Student: The target is a pyridoxamine 5'-phosphate oxidase-related FMN-binding protein from Ilyobacter.

Its sequence: MKSIKELKNLISKIGSKQLFAVLATSNKNQPYTSLVAFALTEDLKKLVFITPRDTRKFQYLSENNNVSLMIDNSENQKVDISKAVGITITGKSRDSSGEERENLLNLFITKHPQMNEFAFSKGCSVVSVDINRYDVVERFQNVSVLEFSKNS

The starting 94-residue minibinder: SSADPFFRAFSKRMIRELLRLLREGRPDQARAVLDLFFRSFAQDFNLDDSELIQRLEKFKQRVERYRGEDPEAARQLAAMIDELLAEARERRSS

Structure prediction before any mutation:
Amino acid sequence: MKSIKELKNLISKIGSKQLFAVLATSNKNQPYTSLVAFALTEDLKKLVFITPRDTRKFQYLSENNNVSLMIDNSENQKVDISKAVGITITGKSRDSSGEERENLLNLFITKHPQMNEFAFSKGCSVVSVDINRYDVVERFQNVSVLEFSKNS
Amino acid sequence: SSADPFFRAFSKRMIRELLRLLREGRPDQARAVLDLFFRSFAQDFNLDDSELIQRLEKFKQRVERYRGEDPEAARQLAAMIDELLAEARERRSS
Repeated sequence: MKSIKELKNLISKIGSKQLFAVLATSNKNQPYTSLVAFALTEDLKKLVFITPRDTRKFQYLSENNNVSLMIDNSENQKVDISKAVGITITGKSRDSSGEERENLLNLFITKHPQMNEFAFSKGCSVVSVDINRYDVVERFQNVSVLEFSKNS
Repeated sequence: SSADPFFRAFSKRMIRELLRLLREGRPDQARAVLDLFFRSFAQDFNLDDSELIQRLEKFKQRVERYRGEDPEAARQLAAMIDELLAEARERRSS
């Protein structure tokens, strides 16, 4: 069983190495999934991704800010499924602005320097996800949870 | 349209990830990621099959640039893109 420190280190390592996540949004009662390039804040409390506002995913985020994201370490486990790690991230999205937007944009560009022109494109939202919870699954039956306090 | 800058930026990152998965012997995962990328892109920007075919062709052209540094993975990825092209062309003609 991992300590909180060990769990945070694992999440940080996978989150810094993985480039893309599967984002789950809601279209009313219908789930919708899409790919995003993402970055995690160092304290693991926020995730940033960038999307044009004229996309279906952004329309759905504007209507329902409950989101989930899935990342894993599949790139490191080509022959040994017993070391596979999946991470489900649950939180609430916001279209960031002001100083928060600038800080998150810089974090994103640091991880994805070749996406600079896209990231500065007009009409893009720098989406902040305030993370409530990480669910870490190792070798199926090993589930660990990192959960932050709720505001309500 | 925001589709072009999005496609250019994500194509570069996506090709590198797909080539890595193929080099590591994970073609099923690479195919799943490729499918998800194009389905999500087409749905997000409401592309019809003619527009999707044009984007797949451009994506394949970019993949061909990697034959020098990663020839086997680039060949495998190009073949997967041809499968998606065949599917989209069949839908357009039905």

Where do they meet?

Tutor: Binder helix 1 lies against target F20, M115 and F118, while helix 2 follows the target's Y32 to L35 strand and reaches T55 to K57. All structures and binding effects here are computed judgments of a predicted interface, not measurements.

Student: Binder A9, in helix 1, touches target F118. Does A9D weaken or strengthen the grip?

Tutor: Neither; the predicted grip is essentially unchanged, so alanine stays. Aspartate adds contact with target M115 and a hydrogen bond to the F118 backbone, but repulsion from nearby target E117 may cancel the gain.

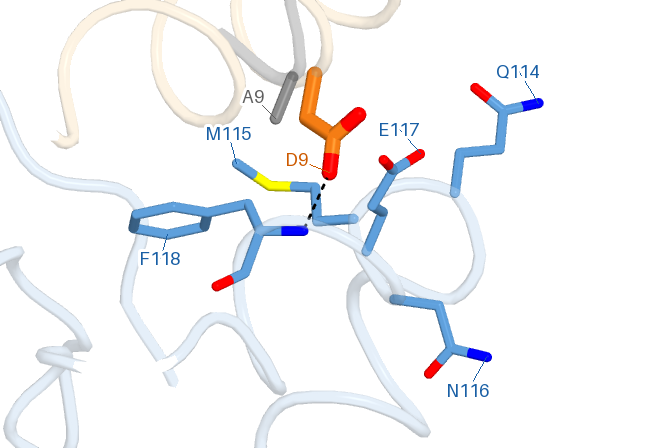
A9D beside target M115, E117 and F118, with the old side chain gray, the new one orange and target residues blue. Here and below, any dashes link polar atoms that lie close in one sampled model; a bond that most other predictions lack is treated as absent in the text.

Student: Binder D44, in helix 2, touches target T55, hydrogen-bonds to Y32 and the R56 and K57 backbones, and forms a salt bridge with K57. Is binding enhanced by D44Q?

Tutor: No, predicted binding is diminished. Glutamine keeps the backbone pairing with target R56 but loses the salt bridge and other hydrogen bonds. A short, charged side chain probably fits better.

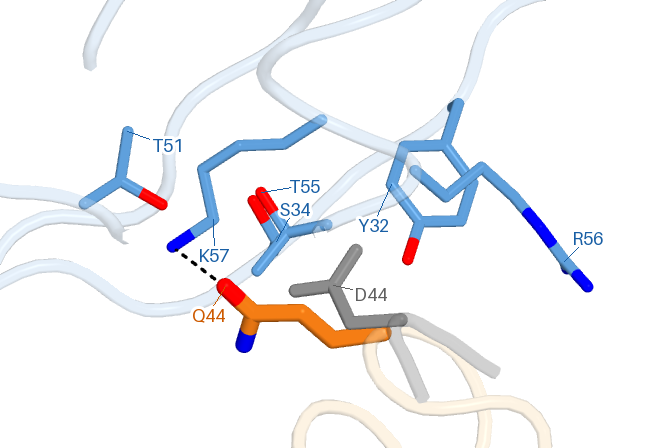
D44Q among target Y32, T55, R56 and K57.

Student: Binder R13, in helix 1, touches target L19, F20 and Q114 and hydrogen-bonds to H112 and Q114. Would R13V help or hurt?

Tutor: Help, by prediction, and it enters the working design. Valine gives up those bonds and rests against target F20 and M115, whose greasy surfaces plausibly prefer a compact, nonpolar neighbor.

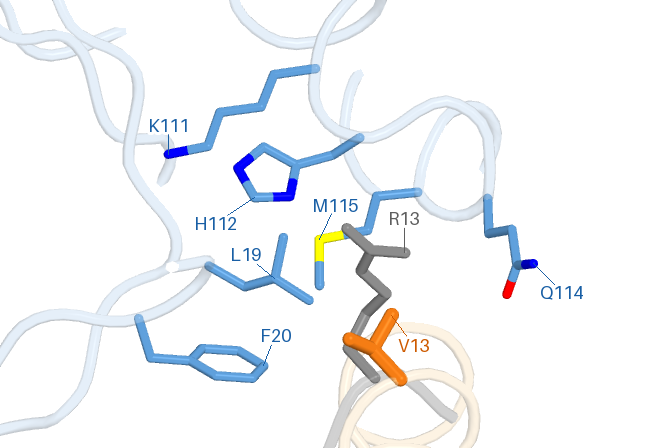
R13V near target F20, H112, Q114 and M115.

Student: Binder S40, in helix 2, only grazes target Y32, S34 and L35. Can S40H be regarded as beneficial?

Tutor: No, it is computed to be detrimental. Histidine meets target T33, S34 and L35, but binder R26 loses hold of target S74 and E75. The ring may nudge the binder out of position.

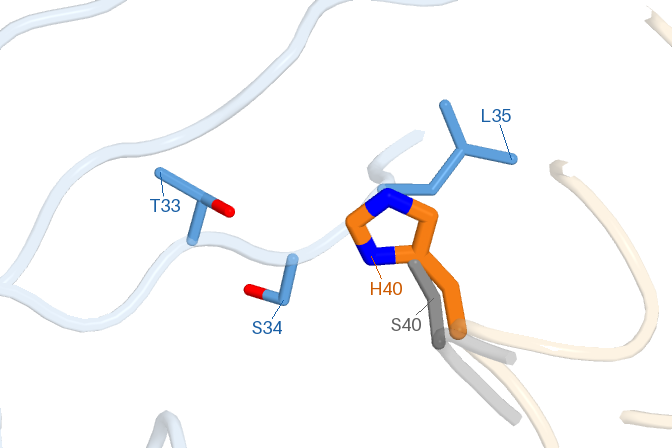
S40H beside target T33, S34 and L35.

Student: Binder V33, in helix 2, has no consistent target contact. Should I prioritize V33Y?

Tutor: Yes, predicted binding rises, and the swap is kept. Tyrosine just brushes target Q18 and D72. Binder S2 gains a hydrogen bond to target D54, while other helix 1 contacts disappear, including binder R8's salt bridge to target E117. These changes don't clearly explain the gain.

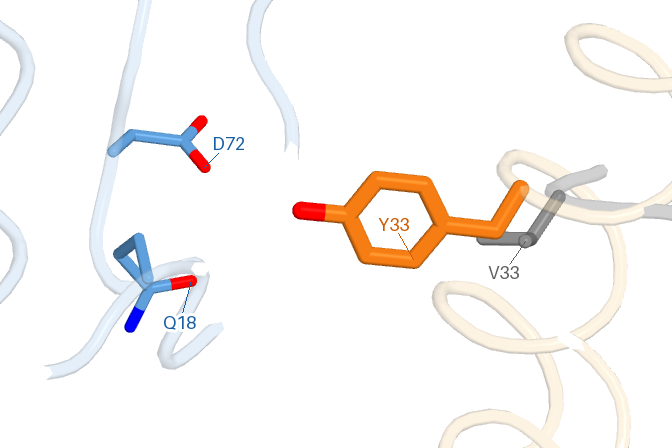
V33Y near target Q18 and D72.

Student: Binder L36, in helix 2, rests against target V22 and L35. Does L36W loosen or tighten the grip?

Tutor: It greatly loosens the modelled grip. Tryptophan touches the same residues, but binder F6 loses target P52, and binder S40 loses target S34. Its bulk probably props the surfaces apart.

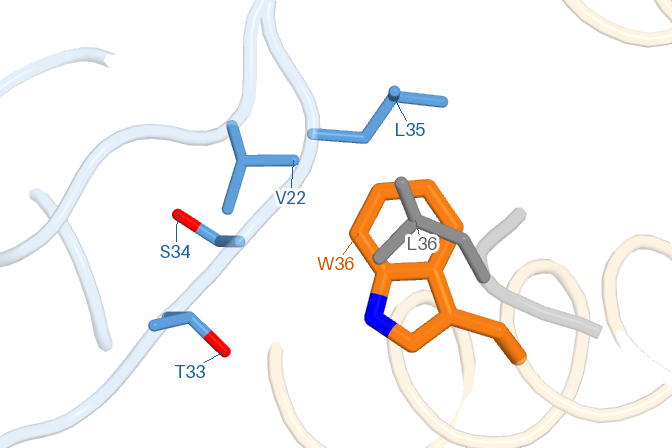
L36W with target V22, S34 and L35.

Student: Binder A9 touches target F118, and binder S40 now contacts target S34 and L35, hydrogen-bonding to the latter's backbone. Is binding enhanced by the A9S/S40T variant?

Tutor: No, it is predicted to fall. Binder S9 adds target M115, while binder T40 keeps only target S34. Threonine's branch may fit poorly against the strand, though neither swap is isolated.

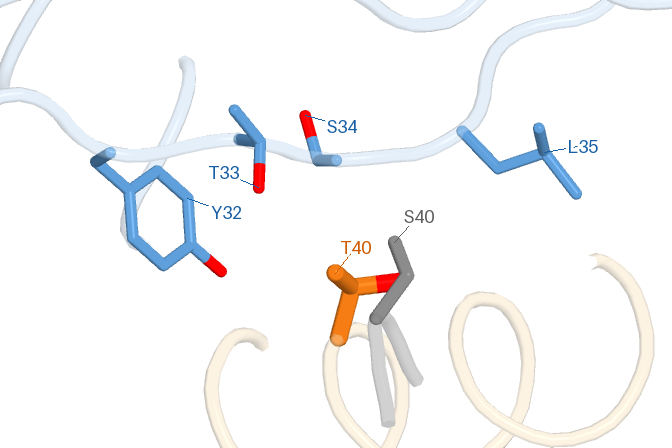
S40T alongside target Y32, T33, S34 and L35.

Student: Binder M14, in helix 1, leans on target F20. Would M14T help or hurt the interaction?

Tutor: Hurt, and badly, in the prediction. Threonine hardly reaches target F20, and binder F37 and S40 lose contacts with the target strand. A shorter, more polar side chain likely underfills this hydrophobic spot.

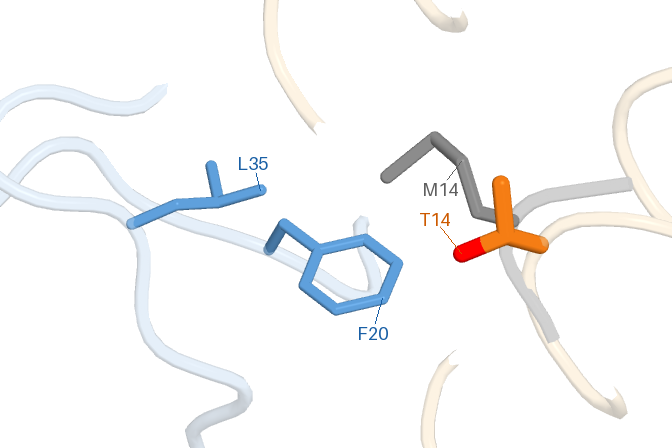
M14T near target F20 and L35.

Student: In binder helix 2, D28 has no lasting target contact, while Q43 touches target Y32 and bonds through its backbone to target R56. Is D28I/Q43E beneficial?

Tutor: No, it is computed to be inconsequential and is not kept. Isoleucine stays off the target, and glutamate preserves both contacts, which presumably don't need a side-chain amide.

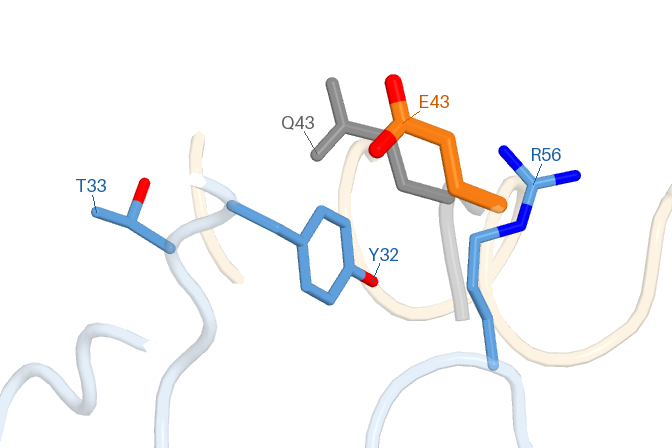
Q43E beside target Y32, T33 and R56.

Student: With binder A9 against target F118 and binder D28 off the interface, should I prioritize A9K/D28Y?

Tutor: No, expected binding falls. Lysine touches target E117 and F118 and hydrogen-bonds to S121, while tyrosine finds no target partner. Those contacts don't explain the loss, and either swap could be responsible.

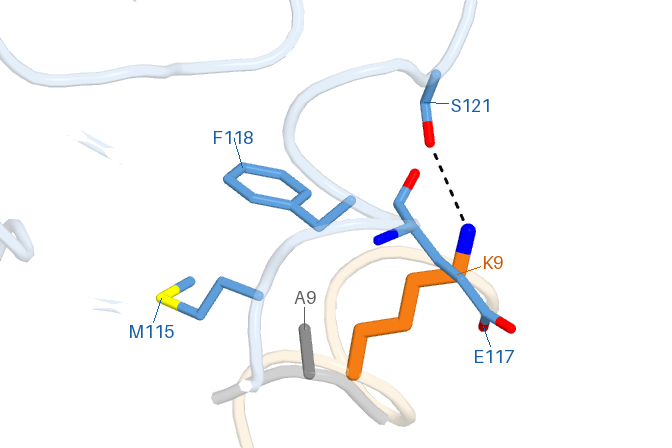
A9K near target E117, F118 and S121.

Student: At opposite ends of helix 2, binder P27 makes no regular target contact and binder F45 touches target T55. Does P27A/F45I weaken or strengthen the grip?

Tutor: It weakens the predicted grip sharply. Neither new residue holds the target, and binder F10 loses target M115 and F118. Removing the aromatic ring may unseat the binder, although losing proline could also alter the helix's start.

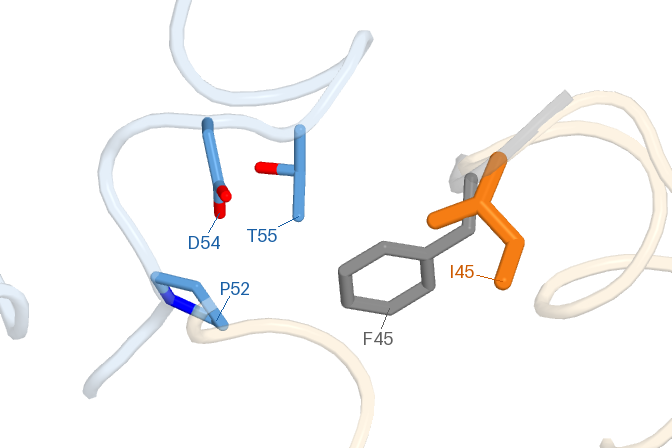
F45I with target P52, D54 and T55.

Student: Binder E24, in helix 1, skims target K78, and binder D44 has its network with target Y32 and T55 to K57. Does E24D/D44N enhance binding?

Tutor: No, predicted binding is greatly diminished. Binder D24 loses touch with the target. Asparagine retains some hydrogen bonds but loses the salt bridge to target K57 and the backbone pairing with R56. Alongside D44Q, this suggests the charge matters, though E24D may contribute.

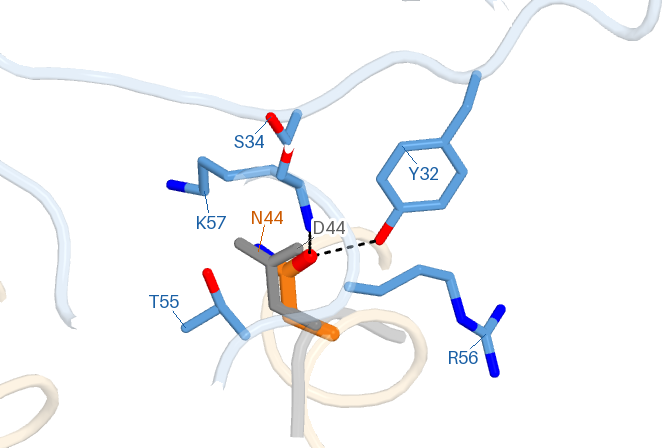
D44N among target Y32, T55, R56 and K57.

Student: Binder S40 still nestles against target S34 and L35. Would S40W help or hurt?

Tutor: It is predicted to hurt severely. Tryptophan reaches target V22 but forfeits the hydrogen bond to target L35, and binder L36 and F37 both lose contact with that leucine. As with histidine and threonine, there seems to be too little room.

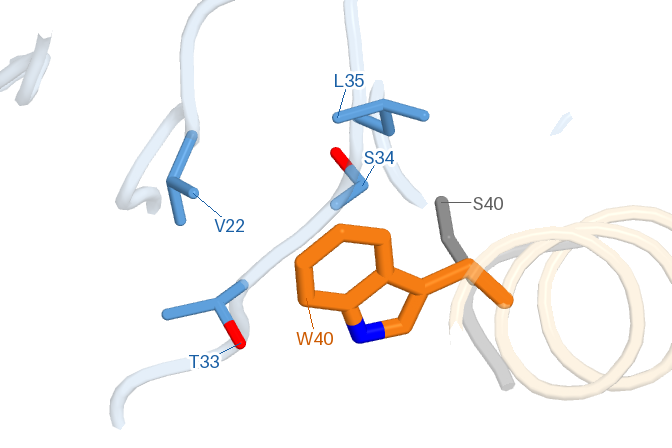
S40W beside target V22, S34 and L35.

Student: In helix 1, binder P5 grazes target F118 and binder M14 contacts target F20. Can P5L/M14L be regarded as beneficial?

Tutor: Yes, the computed effect is beneficial, and both swaps join the working design. Binder L5 meets target E117, and binder L14 keeps target F20. Binder Q29 gains a hydrogen bond to target D72, and binder R8 regains its salt bridge, though that also happens in losing variants. Leucine may steady the helix at position 5 or fit better at 14; the credit can't be divided.

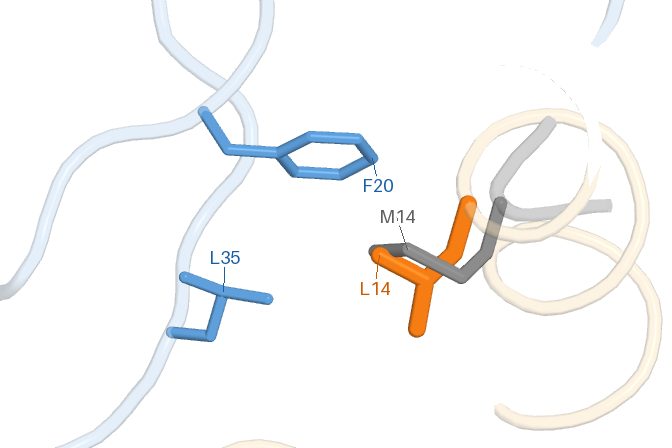
M14L next to target F20 and L35.

Student: Binder A9 still touches target F118. Should I prioritize A9D in this new background?

Tutor: There is no particular reason to; predicted binding is about the same, and alanine stays. Aspartate again gains target M115 and the F118 backbone bond, but binder F10 loses target F118, perhaps offsetting them.

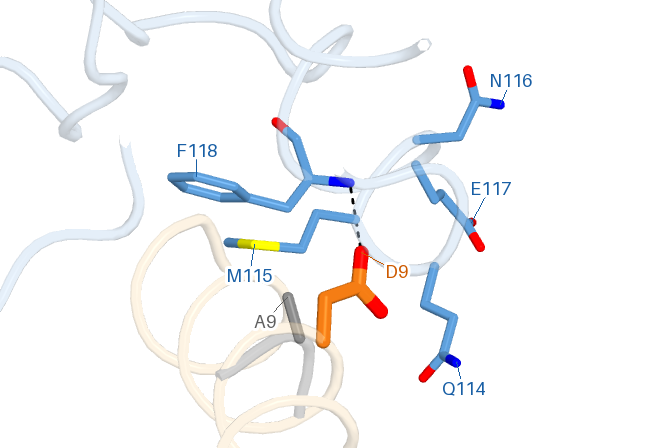
A9D with target M115, E117 and F118.

Student: Binder E57, in helix 3, lies away from the target. Does E57Q weaken or strengthen the grip?

Tutor: Neither, by prediction, so the working design stands. Glutamine is also out of reach, which probably explains why removing the charge matters so little.

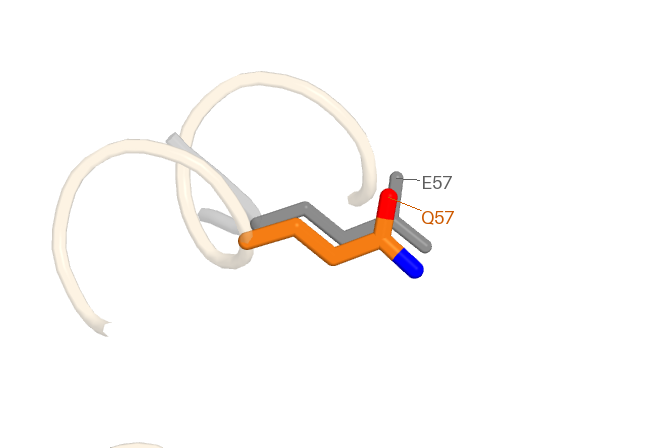
E57Q, with no target residue close enough to be drawn.

Student: Which design comes out best overall?

Tutor: The one carrying P5L/R13V/M14L/V33Y. It is predicted to bind far better than the start, with a confidently modelled interface.

Its sequence: SSADLFFRAFSKVLIRELLRLLREGRPDQARAYLDLFFRSFAQDFNLDDSELIQRLEKFKQRVERYRGEDPEAARQLAAMIDELLAEARERRSS

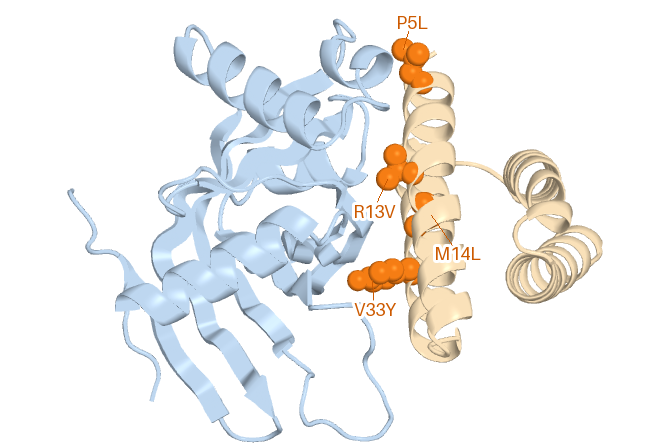
The final complex, with the target pale blue, the binder pale orange and the P5L/R13V/M14L/V33Y side chains as orange spheres.

Student: What does this target want from a binder?

Tutor: The predictions favor a nonpolar face on helix 1: binder F6 and F10 against target F118, and binder F10, V13 and L14 around target F20. Position 13 prefers valine to arginine, while 14 seems to need more hydrophobic reach than threonine offers. Leucine at 5 is supported only together with leucine at 14.

On binder helix 2, they favor tyrosine at 33, leucine at 36 and a small serine at 40 along the target strand, a negatively charged aspartate at 44 facing target K57, and probably phenylalanine at 45. They argue against enlarging binder positions 36 or 40, putting a short polar residue at 14, or neutralizing 44, and they show no gain from extra contacts at 9.